# Mutating a nanobody against a Mesorhizobium thioesterase

The target is a thioesterase from an unclassified Mesorhizobium: MDATRRFATMVTDDLIDGYGHMNMAHYLGAFSRAADVRLDDAIRLGPDGSIVSGLVTAEARVAYKKEAMRGDDLLLTTWIADLDEKRVHVAQTMVRGDGALLSTAEQLLLNFSLLSRRVEPFLPGVMAELGRLAEVDSGTFDPGLVSRRMGIRRMV

The starting nanobody, numbered sequentially along its chain: EVQLVESGGGLVQPGGSLRLSCVGSGRLDSSYPVGWYRQAPGQEPEFLARILRSGKAVYADSVKGRFTISRDLAKSTVYLQMDYLKPEDTAVYYCNAFSFRGGVEAWGQGTQVTVSS

Computed backbone of the complex, before any changes:
């Protein structure tokens, strides 16, 4: 199993709402950090260490199954469900330390250049590496994690 | 507030080694991306290395093979191991906390590294 598929974190006090539960927005924050771990190959740096491009979320869906509480250990998993020359579609789960499924998500991410301020194709080397990860993930996640309303459409 | 503190600088002979530490505190989680830069007097800052949230490391060509960046998640500490040091490596070394979505959050105060006989 590829180590970057997994992201472990904990529900800390700053994530808690007035009802003692992790706020709904912080679920997406955790999924975003998990996606960063899986997709760091898409970050492109200039010679001076500046960020030139990276992935931005165009669309996200989060399903809330059970509440996360202060101090819960969380294990997030991210799979690449689909990929083309400029886009990545990921499927994600959030599981508590006792094995309970707390949440699922999917995200459509776009390769965005800070130089052109546009969505651009991945560099060939980045595309090759993301393609390798997508192949590793193929057939390893519940296809029900992704909806028909999100994804990469192709003309054929 | 976010704070970063560098340590481990000092005087070393050419060919020697040093390990710099960058300790983070405040709102940064322990996996937050951290970069190392250096600046000699009268020079522009130079990027050296960055460790990403995944643990992946990126190096400037000038230091690849001699410098190694690493992370201890339990201690919220990022290290820069510098081997085969040369007089040209003399500079103030800085760490920063930076991510694509979050931008630069903080810089440390710097630690002096001097490579001379």
């Amino acid at each position: 199993m590829d180590a970057t598929r997994r992201f472990a974190t904990m529900v800390t006090d700053d994530l808690i709402d007035g009802y003692g539960h992790m706020n709904m927005a912080h679920y997406l924050g955790a999924f975003s950090r998990a996606a960063d771990v899986r997709l760091d190959d898409a970050i492109r740096l200039g010679p001076d260490g500046s960020i030139v491009s990276g992935l931005v979320t165009a669309e996200a869906r989060v399903a809330y199954k059970k509440e996360a509480m202060r101090g819960d250990d969380l294990l997030l998993t991210t799979w690449i469900a689909d990929l083309d020359e400029k886009r990545v579609h990921v499927a994600q789960t959030m599981v508590r330390g006792d094995g309970a499924l707390l949440s699922t998500a999917e995200q459509l991410l776009l390769n965005f250049s800070l130089l052109s301020r546009r969505v651009e194709p991945f560099l060939p080397g980045v595309m090759a590496e993301l393609g390798r990860l997508a192949e590793v993930d193929s057939g390893t996640f519940d296809p029900g994690l992704v909806s028909r309303r999100m994804g990469i459409r192709r003309m054929v | 507030e976010v704070q970063l503190v560098e340590s481990g600088g000092g005087l070393v002979q050419p060919g020697g080694s040093l390990r710099l530490s960058c300790v983070g505190s405040g709102r940064l989680d322990s996996s937050y991306p951290v970069g190392w830069y250096r600046q000699a007097p009268g020079q522009e800052p130079e990027f050296l290395a960055r460790i990403l949230r995944s643990g992946k490391a990126v190096y400037a060509d000038s230091v690849k093979g001699r410098f190694t960046i690493s992370r201890d998640l339990a201690k919220s500490t990022v290290y820069l191991q510098m081997d085969y040091l040369k007089p040209e490596d003399t500079a103030v070394y800085y760490c920063n906390a930076f991510s694509f979505r979050g931008g630069v959050e903080a810089w440390g105060q710097g630690t002096q590294v001097t490579v001379s006989s």

All structures and binding effects described here are computed predictions, not measurements.

1. The first candidate is K56R/G102S. The binder's Lys56, in CDR2, forms a salt bridge with target Asp41, while Gly102 in CDR3 has no steady contact. For this binder, the pair is predicted to help binding, and both mutations are carried forward. Arg56 keeps the bridge and adds a hydrogen bond to the backbone of target Asp40. Ser102 stays out of contact, so arginine's extra hydrogen-bond donors are the likelier cause.

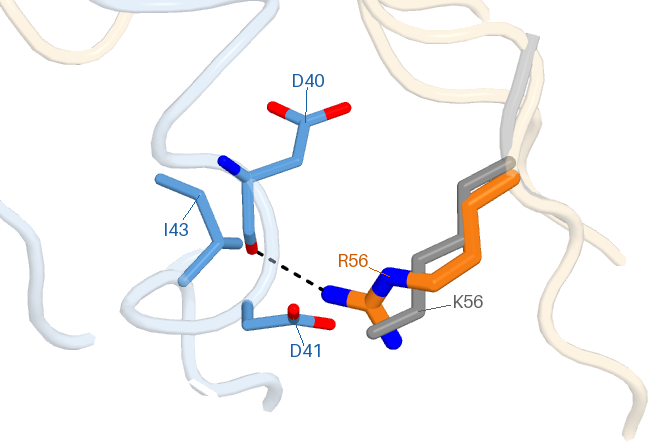
K56R near target Asp40, Asp41 and Ile43, with the old side chain gray, the new one orange and target residues blue. Throughout, dashed lines are the polar contacts of just the one model drawn; the discussion ignores those that don't recur across predictions.

2. R56V/R101Q replaces Arg56 together with CDR3's Arg101, which pairs with target Asp36 and hydrogen-bonds to Thr57. The modeled complex suggests that this greatly loosens binding compared with the best design so far. Val56 loses contact, Gln101 merely rests against target Asp36 and Leu109, and the pose shifts. Giving up two salt bridges to an acidic helix probably explains the loss.

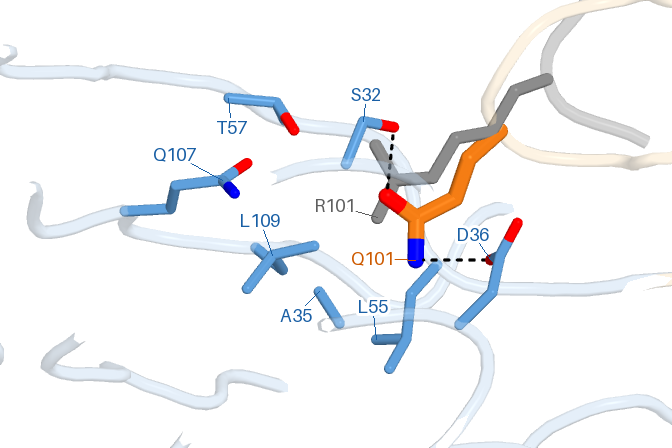
R101Q near target Ser32, Asp36, Thr57 and Leu109.

3. P33F/S54Q/F100S changes all three loops. Pro33 in CDR1 has no steady contact, Ser54 hydrogen-bonds to target Asp40, and Phe100 lies against target Ile51, Ser53, Gly54 and Leu114. This variant loses much of its predicted affinity. No reliable pose emerges, so blaming the loss of Phe100's hydrophobic ring is only a guess.

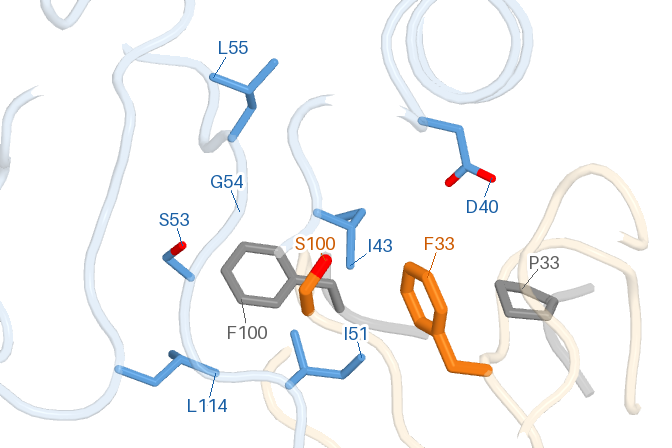
F100S and P33F near target Ile43, Ile51, Gly54 and Leu114.

4. Next is S54R/F98T/R101T, which alters Ser54 beside target Asp40, Phe98 against target Ile51, and Arg101 at target Asp36. The resulting binder is predicted to be about as tight as the best design so far, which stays in place. Both threonines only graze the target, but Arg54 forms a salt bridge with target Asp41, perhaps offsetting the one lost at Asp36.

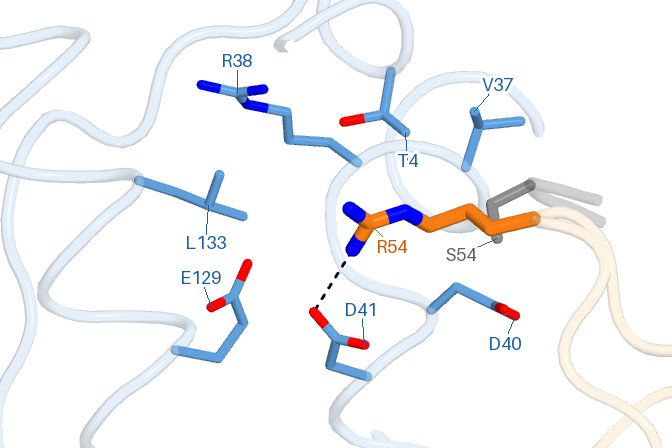
S54R near target Thr4, Asp40 and Asp41.

5. R56Y/R101T removes the arginines that pair with target Asp41 and Asp36. Taken together, these mutations appear to disfavor binding strongly in the model. Tyr56 finds no steady partner, Thr101 sits against target Asp36 and Leu55, and the pose moves. Unlike in candidate 4, no new salt bridge compensates, which may be the difference.

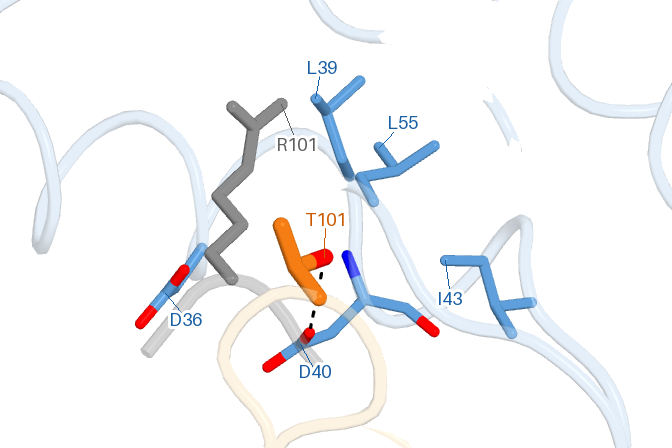
R101T near target Asp36 and Leu55, with the old binder laid onto the new pose.

6. F100L/R101S changes the ring lying against target Ser53 and Gly54, and the arginine paired with target Asp36. For this binder, the combination is expected to hinder binding. Leu100 still covers that strand but misses target Ile51, and Ser101 just brushes target Val56. Reduced hydrophobic coverage and the missing charge could both contribute.

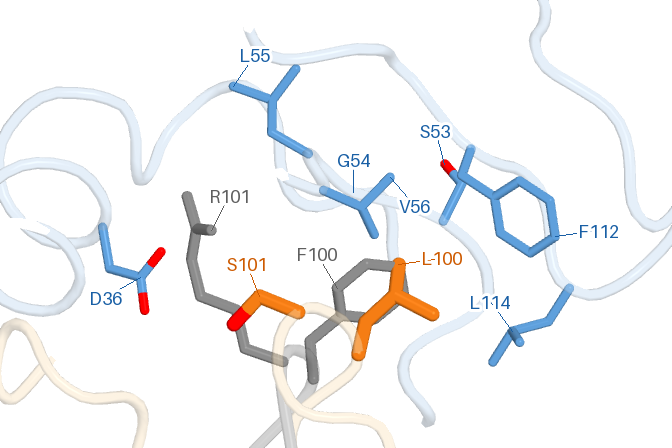
F100L and R101S near target Asp36, Gly54, Val56 and Leu114.

7. R53Y/S54N/R56I rewrites three CDR2 residues, which bond to target Asp36, Asp40 and Asp41. The modeled complex suggests looser binding than for the best design so far. Tyr53 and Asn54 preserve hydrogen bonds to target Asp40, but the salt bridges from positions 53 and 56 disappear. Again, shedding two positive charges may be the cost.

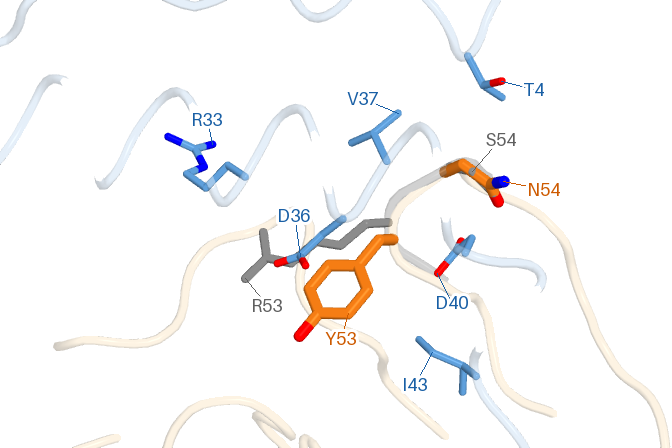
R53Y and S54N near target Asp36, Val37, Asp40 and Ile43.

8. R27K/P33R alters CDR1, where Arg27 pairs with target Asp14 and Pro33 has no steady partner. The variant's computed affinity falls sharply. Lys27 keeps its bridge, and Arg33 gains one with target Asp40 while touching Ile43 and Ile51. These contacts do not readily explain the loss, although placing a charge against two isoleucines may be costly.

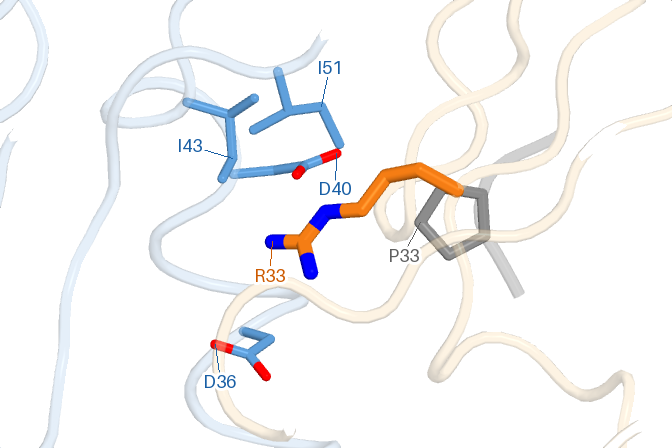
P33R near target Asp40, Ile43 and Ile51.

9. P33L/S54A replaces the same proline and trims Ser54, which touches target Val37 and hydrogen-bonds to Asp40. The result is a tighter predicted binder than the best design so far, and both mutations are kept. Leu33 nestles against target Ile43 and Ile51, while Ala54 retains the backbone hydrogen bond to Asp40. Leucine plausibly suits this hydrophobic patch, though neither mutation is tested alone.

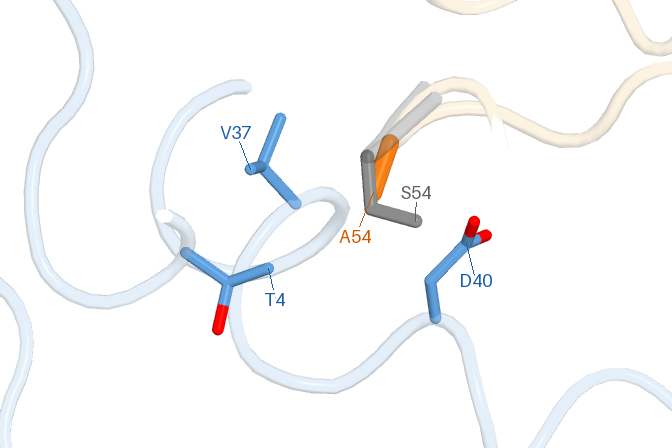
S54A near target Thr4, Val37 and Asp40.

10. R53W/A54L/V58G changes Arg53, now paired with target Asp36 and Asp40, Ala54 against Asp40, and Val58 against target Leu45. In the model, this set appears to disfavor binding heavily. The complex cannot be placed reliably. Crowding at the helix and lost hydrophobic contact at target Leu45 are both possible causes.

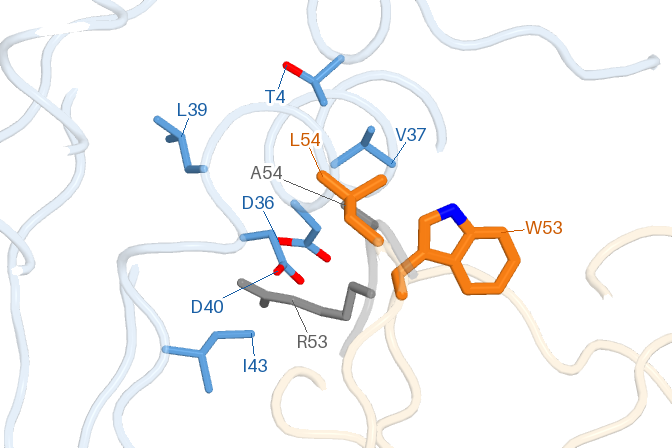
R53W and A54L near target Asp36, Val37, Asp40 and Ile43.

11. R56T/F100W/R101K changes the partners of target Asp41 and Asp36, plus the ring covering target Ile43, Ile51 and Ser53 through Val56. For this binder, the trio is predicted to be roughly binding-neutral, and it is not adopted. Thr56 loses contact, but Lys101 keeps the Asp36 bridge and Trp100 adds a hydrogen bond to the backbone of target Leu55. The bridge from position 56 therefore seems dispensable in this setting.

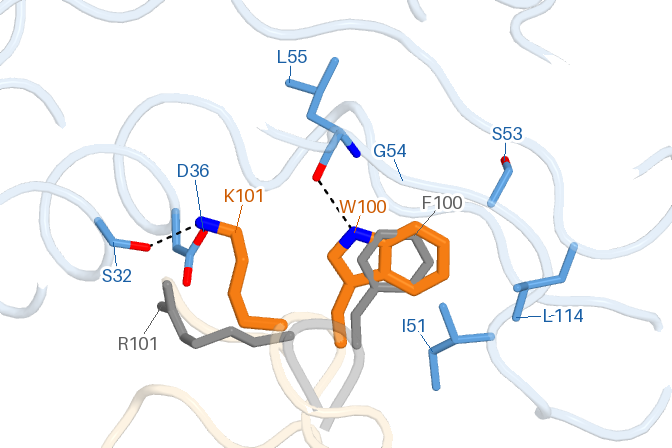
F100W and R101K near target Ser32, Asp36, Ile51 and Leu55.

12. S30R/L52I alters two light contacts, Ser30 at target Phe7 and Leu52 at target Asp40 and Ile43. The modeled complex suggests that binding becomes much looser. Arg30 reaches target Ala3 and Val37, and Ile52 meets Leu45. Meanwhile, the binder's framework Tyr37 loses its hydrogen bonds to the backbone of target Asp48 and Gly49, so the new contacts may come at the price of a poorer fit.

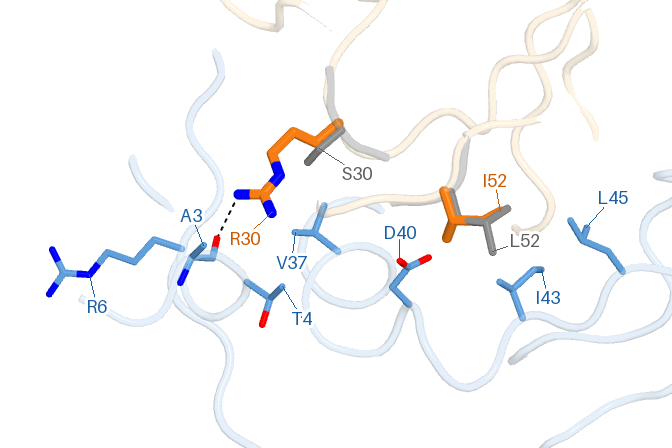
S30R and L52I near target Ala3, Val37 and Leu45, with the old binder laid onto the new pose.

13. R27G/S30E/A54L replaces Arg27, paired with target Asp14, along with Ser30 near target Phe7 and Ala54 against target Asp40. This variant loses a great deal of predicted affinity. Glu30 gains a salt bridge with target Arg33, but Gly27 makes no contact and Leu54 lacks the backbone hydrogen bond. The binder's Arg53 also releases target Asp36. One new bridge apparently cannot repay these losses.

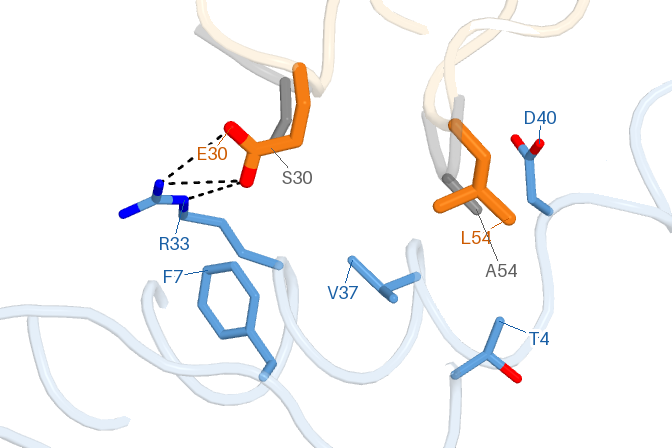
A54L and S30E near target Phe7, Arg33, Val37 and Asp40.

14. S30K/A54E puts charges at the small residues beside target Phe7 and Asp40. The resulting binder is computed to be far looser than the best design so far. Lys30 only skims target Val37, and Glu54 leaves Asp40 for Thr4. Repulsion between glutamate and the target's Asp40 and Asp41 is a likely reason.

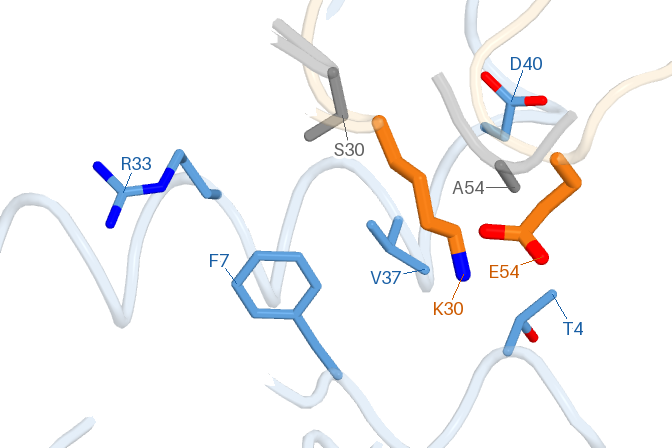
A54E and S30K near target Thr4, Val37 and Asp40.

15. L33V/R50P shortens Leu33, against target Ile43 and Ile51, and replaces CDR2's Arg50, which touches target Leu45 and Ile51 and hydrogen-bonds to the Gly49 backbone. Together, the mutations appear highly unfavorable for modeled binding. No dependable pose is found. Proline cannot donate that hydrogen bond and may distort the binder's strand, while valine may not reach the isoleucines.

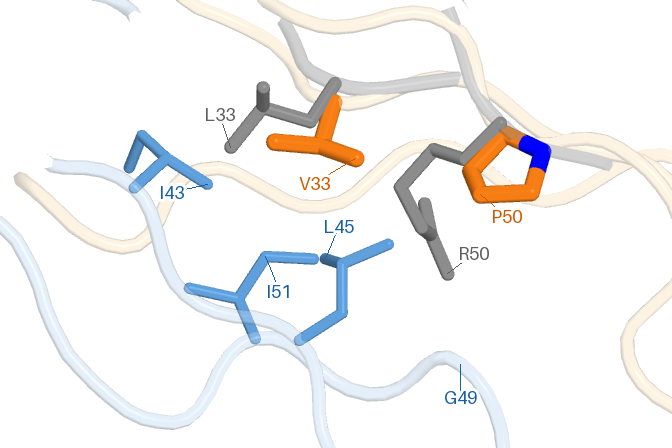
R50P and L33V near target Ile43, Leu45, Gly49 and Ile51, with the variant laid onto the earlier pose.

16. S30T/R53H/F98V changes Ser30 near target Phe7, Arg53 paired with target Asp36 and Asp40, and Phe98 against target Ile51 and Leu114. For this binder, the set is predicted to help binding, and all three mutations are carried forward. His53 gives up the salt bridges but fits against target Asp36, Val37 and Ile43, keeping the backbone hydrogen bond to Asp40. Thr30 touches only lightly, and Val98 still meets target Ile51. The contacts do not clearly account for the gain.

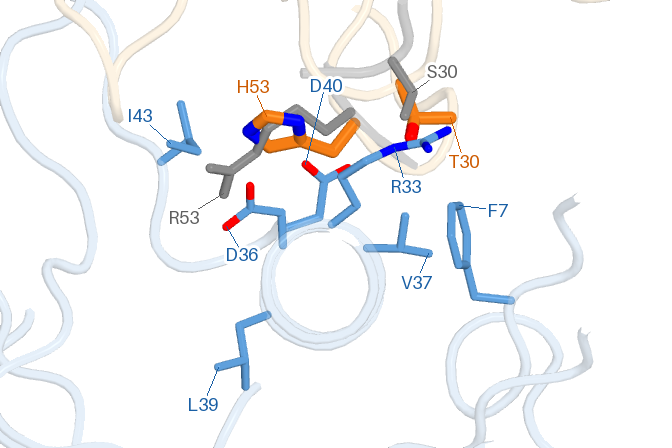
R53H and S30T near target Phe7, Arg33, Asp36, Val37 and Ile43.

17. T30E/R50L replaces Thr30, which brushes target Phe7, Arg33 and Val37, and Arg50, which bonds to the backbone of target Gly49. The model suggests far looser binding than for the best design so far. It gives no trustworthy pose. Both replacements of Arg50 end this way, hinting that its hydrogen bond matters, but Glu30 also appears in an earlier loss.

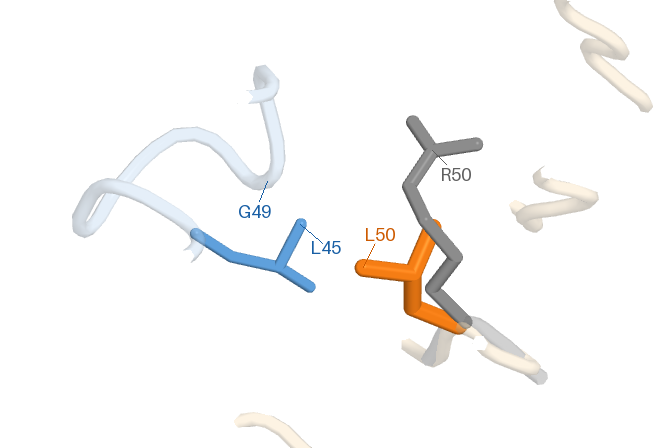
R50L near target Leu45 and Gly49, with the variant laid onto the earlier pose.

18. H53F/A54H enlarges two residues whose backbones hydrogen-bond to target Asp40. The variant's predicted affinity drops steeply. Phe53 keeps histidine's contacts and His54 adds a hydrogen bond to Asp40. However, the binder's Asp29 loses its salt bridge with target Arg33, and Leu33 leaves target Ile43. Two neighboring rings may nudge CDR1 out of place.

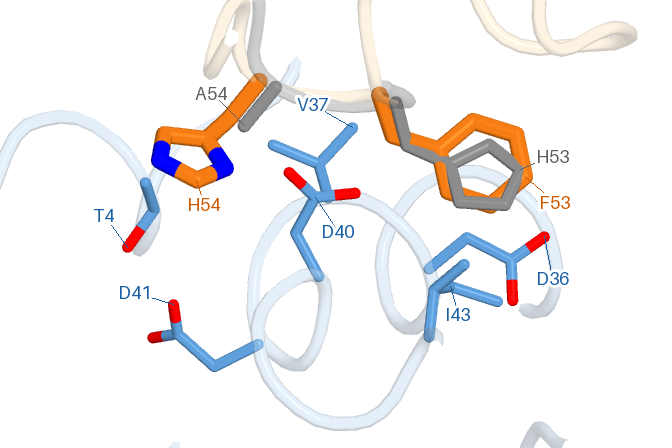
H53F and A54H near target Thr4, Asp36, Asp40 and Ile43.

The best design overall is candidate 16, predicted to bind far better than the start, with a confidently modeled interface. It carries S30T/P33L/R53H/S54A/K56R/F98V/G102S: EVQLVESGGGLVQPGGSLRLSCVGSGRLDTSYLVGWYRQAPGQEPEFLARILHAGRAVYADSVKGRFTISRDLAKSTVYLQMDYLKPEDTAVYYCNAVSFRSGVEAWGQGTQVTVSS

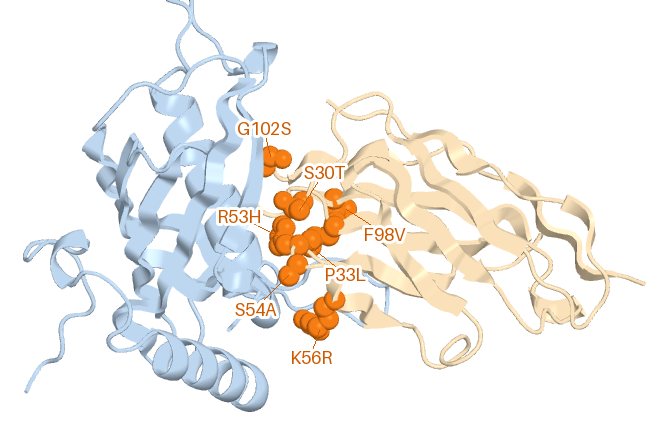
The final complex, with the target pale blue, the binder pale orange and side chains that differ from the start as orange spheres.

The predictions favor a binder that meets the target's acidic helix with positive charge and its neighboring hydrophobic patch with well-sized nonpolar groups. Binder Arg101 pairs with target Asp36, where lysine also serves, and Arg56 pairs with target Asp41. Either bridge can be lost when other contacts are gained, but every candidate replacing both with uncharged residues fares far worse. The backbones of binder residues 53 and 54 hold target Asp40, with histidine and alanine the favored pair.

For the patch around target Ile43, Ile51 and the Ser53 to Val56 strand, the models favor leucine at binder position 33 and an aromatic ring at 100, while valine suffices at 98. They also favor keeping binder Arg50, Tyr37, Phe47 and Val58 against the target loop from Leu45 to Gly49, and binder Arg27 and Asp29 opposite target Asp14 and Arg33.

The changes to avoid are replacing Arg50, placing a charge at 30 or 33, and putting an acid or most bulky residues at 54, where arginine is the tolerated exception. Because every candidate combines mutations, these preferences remain inferences.